Fitting an antibody to a TscA family antitoxin

How can antibody loops grip a surface that mixes acidic, basic and greasy side chains across both helices and strands? Burying nonpolar groups is favorable, but charges and backbone groups that lose their water need new partners. That is the problem posed by this site on a TscA family antitoxin from a type II toxin-antitoxin system of Mammaliicoccus.

The target sequence: MNGEERVILTEVVEILEAVVEDKRETYTLVTEFNGDKTFLKVDREKQLESSIEWAINHIEGNIDLGIKK

The starting antibody Fv: VH: QVQLVQSGAEVKKPGSSVKVSCKASGGRRGSLILGWVRQAPGQGLEWVGSVRPALGKTNYARKFQGRVTITADKSSNIAYMELTSLRFEDTAVYYCARDPFVLNISSPSIYYVDMYVWGQGTTVTVSS VL: QSALTQPPSASGSPGQSVTISCTGTYNDKGELYFVSWYQQHAGKVPKLMIFENDSRASGVPDRFSGSKSGNTASLTVSGLQAEDEADYYCSSALGDETVTVFGGGTKLTVL

Modelled complex:
């Protein structure tokens, strides 16, 4: 595992740990299209789901896992 | 239920340095962005900078660039803010604070949105 | 390059409403802040009141409310009480860099 891959995985772990710790009833998620940001109010279930999706995309987008899609 | 406990008050001479510590307890190891905020007597809140402890990645307010170093020891959950070349106007209460984050699901980024947990403050007095 | 402008003072009588503004200035057309509001009584640590523009922090009475329109955020304190006399600061977190900027603060006086 090279230094860049270690940085990516460290980021994922940091974010997932923060998500587990940050127990609220409502959250704000940001979506972005062509530099325009949209803010969504979501519950904890959606926050957890979105965090998992974010983590998968962050890993797959920056680390070659050798897995066919 | 994270708690932030800071080191004690400091009296320093102009031109010297100060290093303030901030210990986090009651939270998960390796979490979070720790920020530093100061408040001079009779003045408002002023952001100094922040660190992501897991990565050691820092951001500093332009005003402090070159004089401030923010570090974190993930194994002990202690963060430090060191300010060098002290001036009389650096006399202030220095706070560490911790925020949750906001996910950007369209790109791999995070946002720093509030300072939910604050340390008790460390008074730094610069006098000759 | 960002700054947050607040009026230096505001006042109201018990039972009335007061609104404190927080206006962002950018050298480009930024408008969507995550605005937080902090209350600070004299000699005390700041306390988070409102986060993410309009969400109340735990234990904050519902007479405190936040809103944002364009590049201006507002804190409204309704049913004003003597204990609301304090300094109020807005802040905004900017983008991916997790930079925080504070407004200059507003001293709220209860008459």
């Amino acid at each position: 595992m090279n230094g860049e891959e270690r940085v990516i995985l460290t980021e994922v772990v940091e974010i997932l740990e923060a998500v587990v710790e940050d127990k609220r009833e409502t959250y704000t998620l940001v979506t972005e299209f062509n530099g325009d940001k949209t803010f969504l109010k979501v519950d904890r279930e959606k926050q957890l789901e979105s965090s998992i999706e974010w983590a998968i995309n962050h890993i797959e987008g920056n680390i070659d896992l050798g897995i066919k899609k | 239920q994270v708690q932030l406990v800071q080191s004690g008050a400091e009296v320093k001479k102009p031109g010297s340095s100060v290093k303030v510590s901030c210990k986090a307890s009651g939270g998960r190891r390796g979490s979070l962005i720790l920020g530093w905020v100061r408040q001079a007597p009779g003045q408002g809140l002023e952001w100094v900078g922040s660190v992501r402890p897991a990565l050691g990645k820092t951001n500093y307010a332009r005003k402090f660039q070159g004089r401030v170093t923010i570090t974190a020891d993930k194994s002990s959950n202690i963060a430090y803010m060191e300010l060098t070349s002290l001036r009389f106007e650096d006399t202030a209460v220095y706070y560490c604070a911790r925020d949750p984050f906001v996910l950007n699901i369209s790109s791999p980024s995070i946002y720093y949105v509030d300072m939910y947990v604050w340390g008790q403050g460390t008074t730094v007095t610069v006098s000759s | 390059q960002s700054a947050l402008t607040q009026p230096p003072s505001a006042s109201g009588s018990p039972g009335q409403s007061v609104t404190i503004s927080c206006t962002g200035t950018y050298n480009d057309k930024g408008e969507l802040y995550f605005v937080s509001w902090y209350q600070q009584h004299a000699g005390k640590v700041p306390k988070l009141m409102i986060f993410e523009n309009d969400s109340r922090a735990s234990g904050v009475p519902d007479r405190f409310s936040g809103s944002k329109s364009g590049n201006t955020a507002s804190l409204t304190v309704s049913g004003l009480q003597a204990e609301d006399e304090a300094d109020y600061y807005c802040s905004s977190a900017l983008g991916d860099e997790t930079v925080t900027v504070f407004g200059g603060g507003t001293k709220l006086t209860v008459l």

All structures and binding outcomes here are computer predictions, not measurements. Binder residues are marked heavy or light and numbered sequentially along each chain, and unmarked residues belong to the target. Each candidate is built on the best design so far and compared with it.

What happens when heavy L55M/R98G/P108L is combined with light F51N? The candidate is predicted to bind worse and is dropped. Originally, heavy Leu55 lies against Thr10 and Glu11, heavy Arg98 forms a salt bridge with Glu21, heavy Pro108 meets His58, and light Phe51 rests on Arg24. The mutant cannot be placed reliably, so its contacts are unknown. Losing the salt bridge may matter, but no single mutation can be blamed.

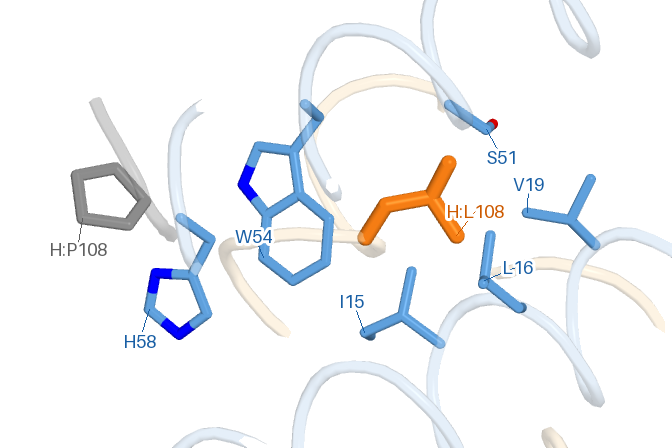
Heavy P108L near Trp54 and His58, with the candidate laid onto the earlier pose, the old side chain gray, the new one orange and target residues blue. Only one of the repeated predictions is pictured each time, with dashes for its possible hydrogen bonds; some don't hold up in repeat predictions, and the text doesn't count them.

How does heavy I110V/D114W, in CDR-H3, fare? It gives a predicted gain, and both mutations are kept. Heavy Ile110 touched Ile15, while the shorter valine touches Trp54 as well. Heavy Asp114 had no steady partner, and the tryptophan only grazes Arg24. Light Glu52 loses its hydrogen bond to the Thr28 backbone. A better nonpolar fit between the helices is plausible, though either mutation could be responsible.

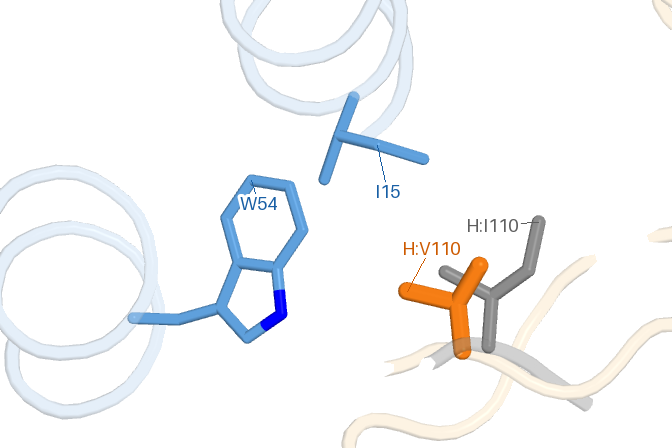
Heavy I110V beside Ile15 and Trp54.

What does heavy R52I do in CDR-H2? It comes out behind in the prediction and is discarded. The arginine formed salt bridges with Glu11 and Glu14, whereas isoleucine finds no lasting contact. Heavy Lys74 picks up Glu14, but heavy Leu55 leaves Thr10 and heavy Val110 leaves Ile15. This acidic helix face apparently favors arginine's long reach and positive charge.

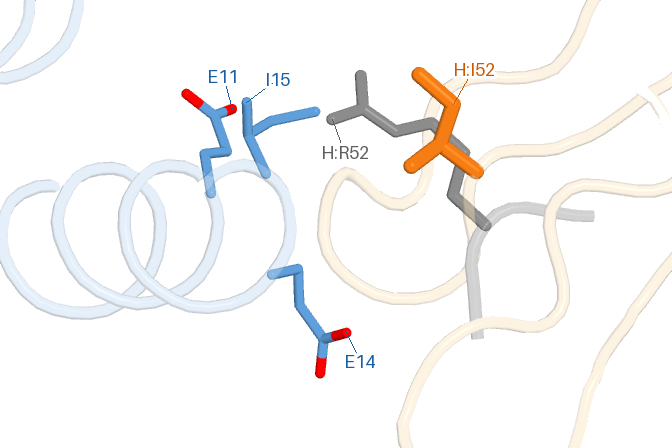
Heavy R52I with Glu11, Glu14 and Ile15.

And heavy Y111D/Y112D, in CDR-H3? The result is a predicted loss, so both tyrosines stay. Heavy Tyr111 lay against Val30 and Lys37, and its replacement keeps only Lys37, now as a salt bridge. Heavy Tyr112 brushed Glu14 and Ile15, which aspartate does not. The new charge pair probably cannot repay the lost aromatic surface and the extra negative charge near an acidic helix.

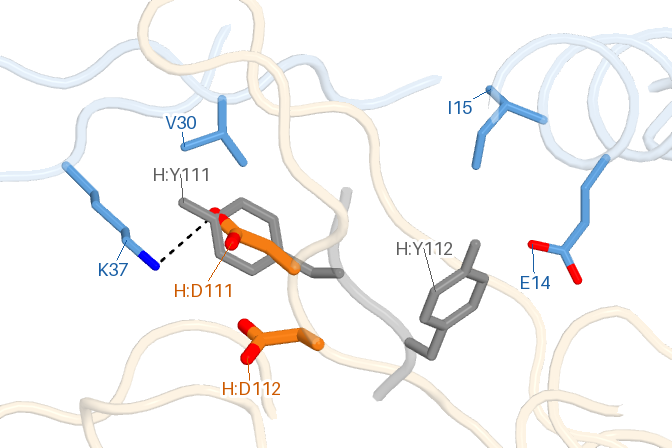
Heavy Y111D/Y112D with Glu14, Ile15, Val30 and Lys37.

Where does heavy N104R with light E52K/D54Y/S55A lead? The candidate is predicted to bind far worse and is set aside. Heavy Asn104 touched Val30 and hydrogen-bonded to Glu32. In CDR-L2, light Glu52 hydrogen-bonded to Thr28, while light Asp54 and light Ser55 held Lys41 by a salt bridge and a hydrogen bond. No dependable pose emerges, but replacing so many polar partners along the strands is a likely cause.

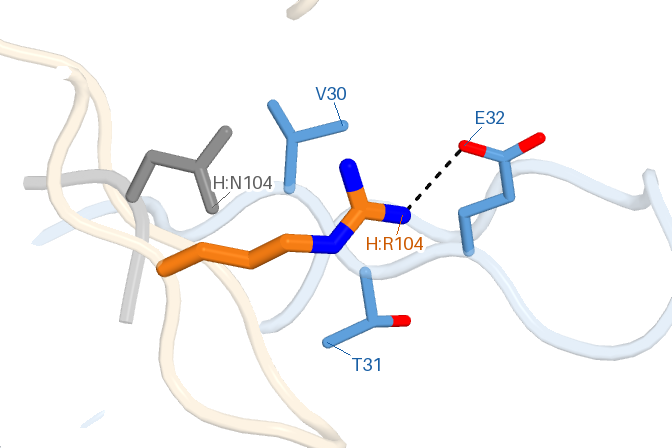
Heavy N104R beside Val30, Thr31 and Glu32.

What follows from heavy L55V/N104Y? It falls behind in the prediction and is not kept. Heavy Val55 meets Val7 instead of Thr10 and Glu11, and heavy Tyr104 retains Val30 without the hydrogen bond to Glu32. The pose shifts: heavy Phe101 leaves Val19, heavy Val102 leaves Thr28, and heavy Leu103 loses its backbone hydrogen bond with Val30. Weaker pairing between loop and strand may explain the loss, whichever mutation triggers it.

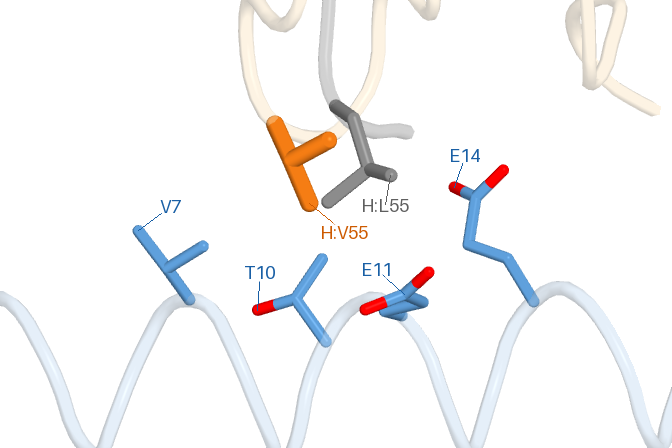
Heavy L55V with Val7, Thr10, Glu11 and Glu14.

What about heavy P108L alone? It is predicted to bind better and joins the best design so far. The proline touched Asn57 and His58. Leucine lies against Trp54 and Asn57 and makes a backbone hydrogen bond to Trp54, while heavy Ile105 gains contact with Leu29. Unlike proline, leucine has a backbone NH and lets the loop flex, which may help it settle here. Its presence in the first candidate shows how a group of mutations can hide a useful one.

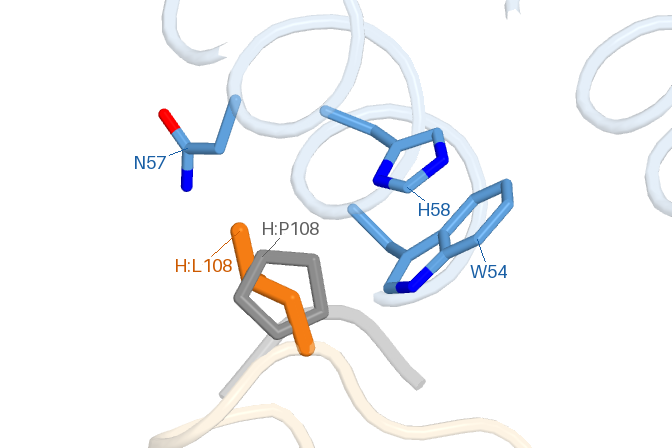
Heavy P108L beside Trp54, Asn57 and His58.

How does heavy R29F/N104D/S107R/V110P compare? It brings a large predicted loss and is dropped. Heavy Phe29 gives up the arginine's faint contact with Val13 and Glu17. Heavy Asp104 keeps Val30 but swaps its Glu32 hydrogen bond for a Lys37 salt bridge. Heavy Arg107 pairs with Glu32, which serine only brushed, yet sits near the like-charged Lys37.

Heavy Pro110 touches Ile15 in place of Trp54. Heavy Leu108 also loses Asn57 and its hydrogen bond to Trp54, and heavy Tyr111 leaves Val30. The new salt bridges seem poor compensation for a disturbed loop.

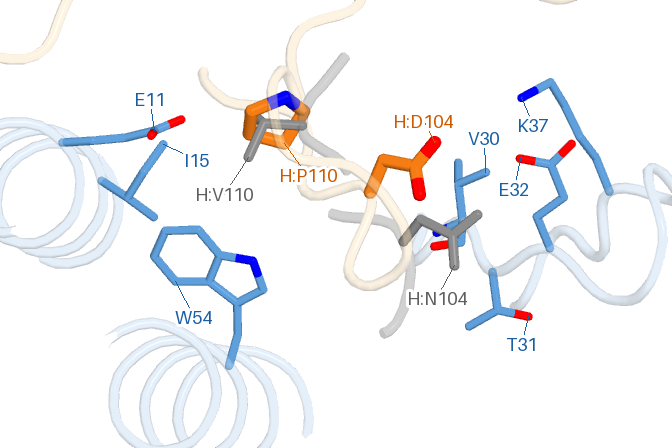
Heavy N104D/V110P with Ile15, Val30, Glu32, Lys37 and Trp54.

What comes of heavy R52Q/L103V/S106N with light F34L? This candidate lands far behind in the prediction and is discarded. Heavy Gln52 loses the Glu11 salt bridge and merely skims Glu14. Heavy Val103 keeps Trp54 but loses Ser51 and the backbone bond with Val30. Heavy Asn106 still bonds to the Glu32 backbone, with less side-chain contact. Light Leu34 keeps Thr28 and Phe39 but not Val30, and heavy Phe101 leaves Val19. Several anchors loosen together, so their shares are unclear.

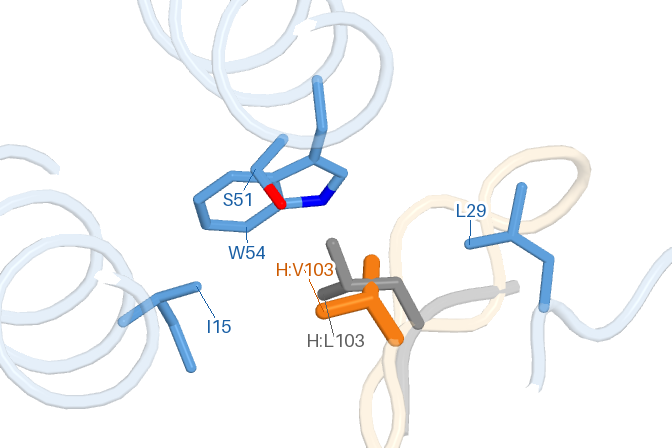
Heavy L103V among Ile15, Leu29, Ser51 and Trp54.

What is the effect of heavy S31A/F101P/S107T/Y112W? The candidate comes out ahead in the prediction, and all four mutations are carried forward. Heavy position 31 has no steady contact before or after. Heavy Pro101 retains only Ala18 from the phenylalanine's Ile15, Ala18 and Val19. Heavy Thr107 and heavy Trp112 firm up glancing contacts with Glu32 and Ile15, respectively. Light Glu52 settles against Thr28, while heavy Ile105 leaves Leu29. Tryptophan may take over covering Ile15 as proline stiffens the loop, but neither effect is isolated.

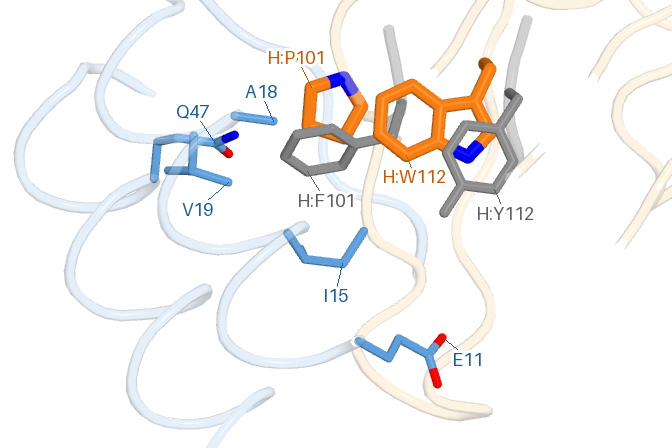
Heavy F101P/Y112W with Ile15, Ala18 and Val19.

What does heavy L55K do to CDR-H2? Predicted binding is about the same, so leucine stays. Lysine keeps leucine's contact with Glu11 and adds a salt bridge to it, while heavy Leu103 loses Trp54. That loss may offset the bridge, or the bridge may add little because heavy Arg52 already pairs with Glu11.

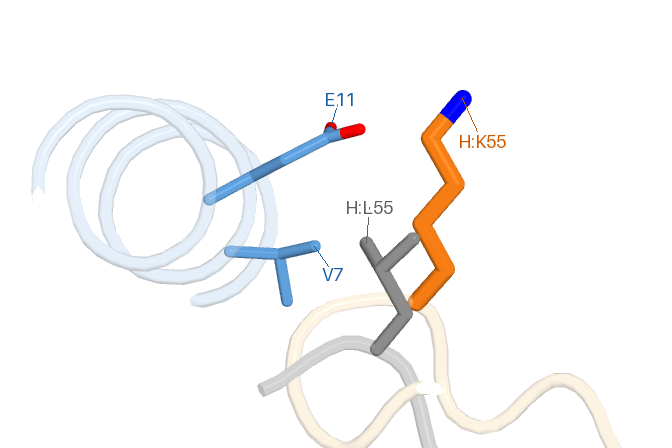
Heavy L55K beside Val7 and Glu11.

And light S55E, in CDR-L2? It finishes level in the prediction and is not adopted. Serine now only grazes Lys41, whereas glutamate forms a salt bridge with it and touches Thr26. Heavy Leu108 gains His58, and heavy Leu103 loses Trp54. Lys41 already has light Asp54, so another acid may be redundant.

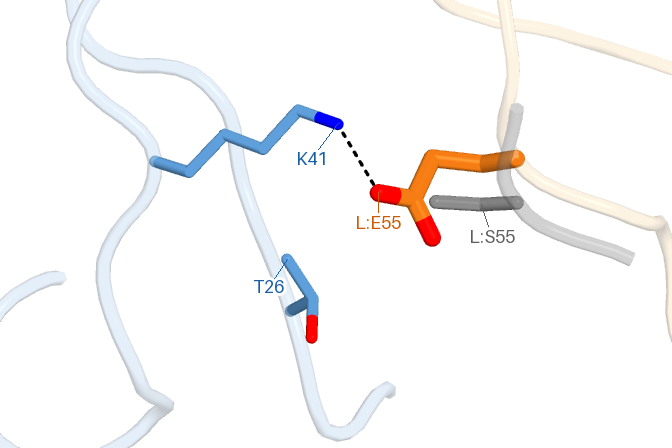
Light S55E beside Thr26 and Lys41.

How does heavy R28I, in CDR-H1, turn out? There is little predicted change, and arginine remains. It lies against Glu17 and Val20, while isoleucine lies against Val20 and Glu21. The arginine made no salt bridge, so its hydrocarbon stem is probably what isoleucine replaces.

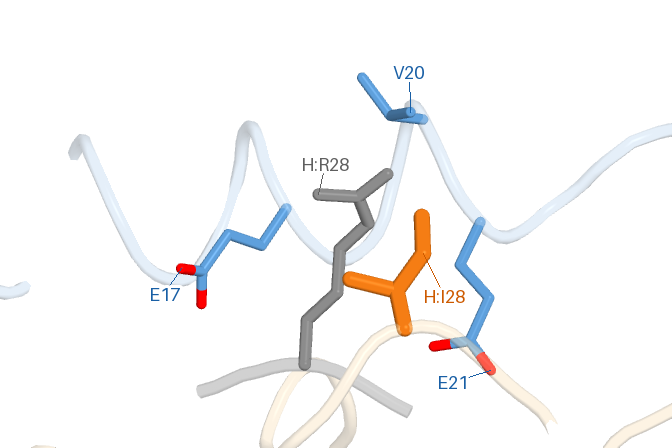
Heavy R28I with Glu17, Val20 and Glu21.

What happens with light Y33E, in CDR-L1? The prediction is roughly a tie, so tyrosine stays. Its ring rested on Phe39, whereas glutamate just brushes Lys37. Heavy Leu55 gains Thr10 and heavy Pro101 gains Val19, but heavy Arg28 leaves Glu17 and heavy Arg98 loses its Glu21 salt bridge. Neither the ring contact nor that bridge appears indispensable.

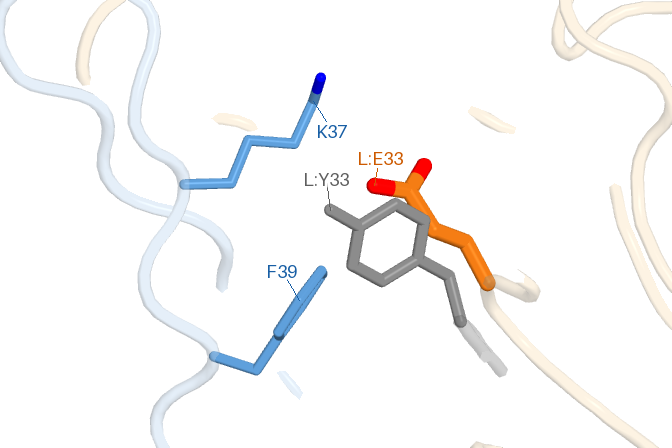
Light Y33E beside Lys37 and Phe39.

What about heavy R52K/N104S/L108M with light F51H? The candidate is predicted to bind worse and is dropped. Heavy Lys52, though positive, fails to keep the Glu11 salt bridge. Heavy Ser104 bonds to Glu32 but loses Val30, heavy Met108 preserves leucine's contacts, and light His51 only skims Arg24 and Thr28 where phenylalanine rested on Arg24.

Elsewhere, heavy Leu103 trades Trp54 for Leu29 and Ser50, heavy Pro101 gains Val19, heavy Ser106 loosens on Glu32, and light Tyr33 leaves Phe39. Similar chemistry seems no guarantee of similar fit, though the culprit is uncertain.

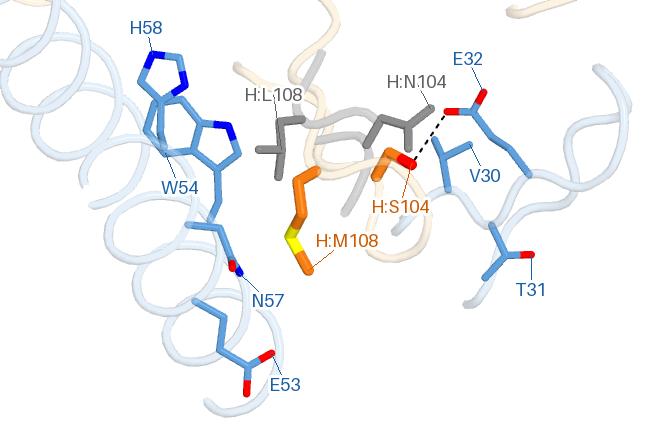
Heavy L108M/N104S with Val30, Glu32, Trp54 and Asn57.

What does heavy L32H do together with light S55E? Predicted binding holds about steady, and neither is kept. Heavy Leu32 had no regular partner, and histidine grazes Glu17 and Glu21. Light Glu55 again bridges to Lys41. Heavy Leu55 gains Thr10, but heavy Arg28 leaves Glu17 and light Glu52 loosens on Thr28, so the changes may cancel.

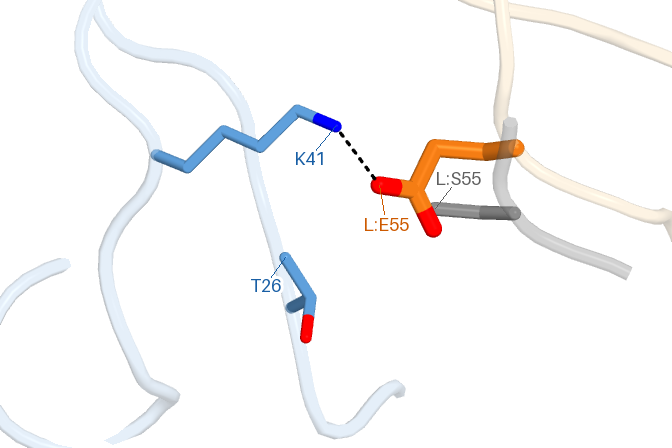
Light S55E with Thr26 and Lys41.

And heavy L32H by itself? It is about even in the prediction, so leucine stays. Here histidine touches Ala18 and hydrogen-bonds to Glu21, contacts that leucine lacked. Heavy Arg29 replaces heavy Arg28 at Glu17, while heavy Arg52 and heavy Leu55 add contact with Glu11 and Thr10. These contacts do not explain the tie, although a new hydrogen bond may merely replace one to water.

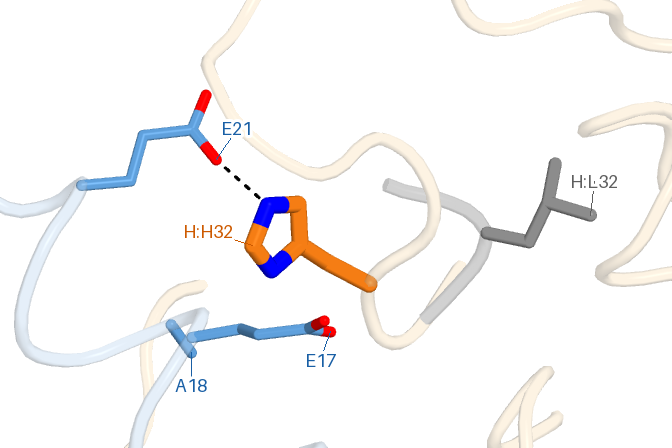
Heavy L32H with Glu17, Ala18 and Glu21, the old binder laid onto the new pose.

The best design overall carries heavy S31A/F101P/S107T/P108L/I110V/Y112W/D114W and the original light chain. It is predicted to bind far better than the start, with a confidently modelled interface.

Its sequence: VH: QVQLVQSGAEVKKPGSSVKVSCKASGGRRGALILGWVRQAPGQGLEWVGSVRPALGKTNYARKFQGRVTITADKSSNIAYMELTSLRFEDTAVYYCARDPPVLNISTLSVYWVWMYVWGQGTTVTVSS VL: QSALTQPPSASGSPGQSVTISCTGTYNDKGELYFVSWYQQHAGKVPKLMIFENDSRASGVPDRFSGSKSGNTASLTVSGLQAEDEADYYCSSALGDETVTVFGGGTKLTVL

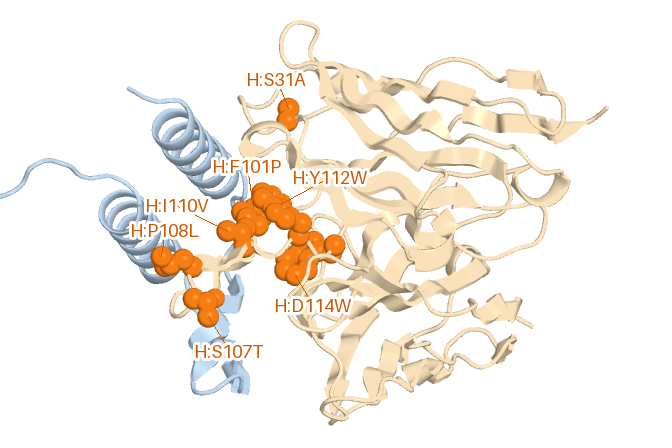
The final complex, with the target pale blue, the binder pale orange and the side chains that differ from the start as orange spheres.

What, then, does this target want? The predictions favor a CDR-H3 that pairs with the strand, heavy Leu103 and heavy Ile105 bonding backbone to backbone with Val30, and small polar residues at heavy 104, 106 and 107 beside Glu32. They also favor nonpolar cover for Ile15 and Trp54, supplied by heavy Leu103, Leu108, Val110 and Trp112, and aromatic rings at heavy 111 and light 34 over Val30. Leucine in place of proline at heavy 108 is the only gain traced to a single mutation.

Among the charges, arginine at heavy 52, facing Glu11, has the clearest support. Heavy Arg98 at Glu21, light Glu52 at Thr28 and light Asp54 at Lys41 complete the polar rim, though none is tested alone. Heavy 28, 32 and 55 and light 33 and 55 tolerate the single mutations tried, with no predicted gain from extra salt bridges. The predictions argue against removing heavy Arg52, swapping both aromatics at heavy 111 and 112 for acids, or loosening the loop's backbone hold on Val30, and every candidate that replaces heavy Asn104 falls behind, always alongside other mutations.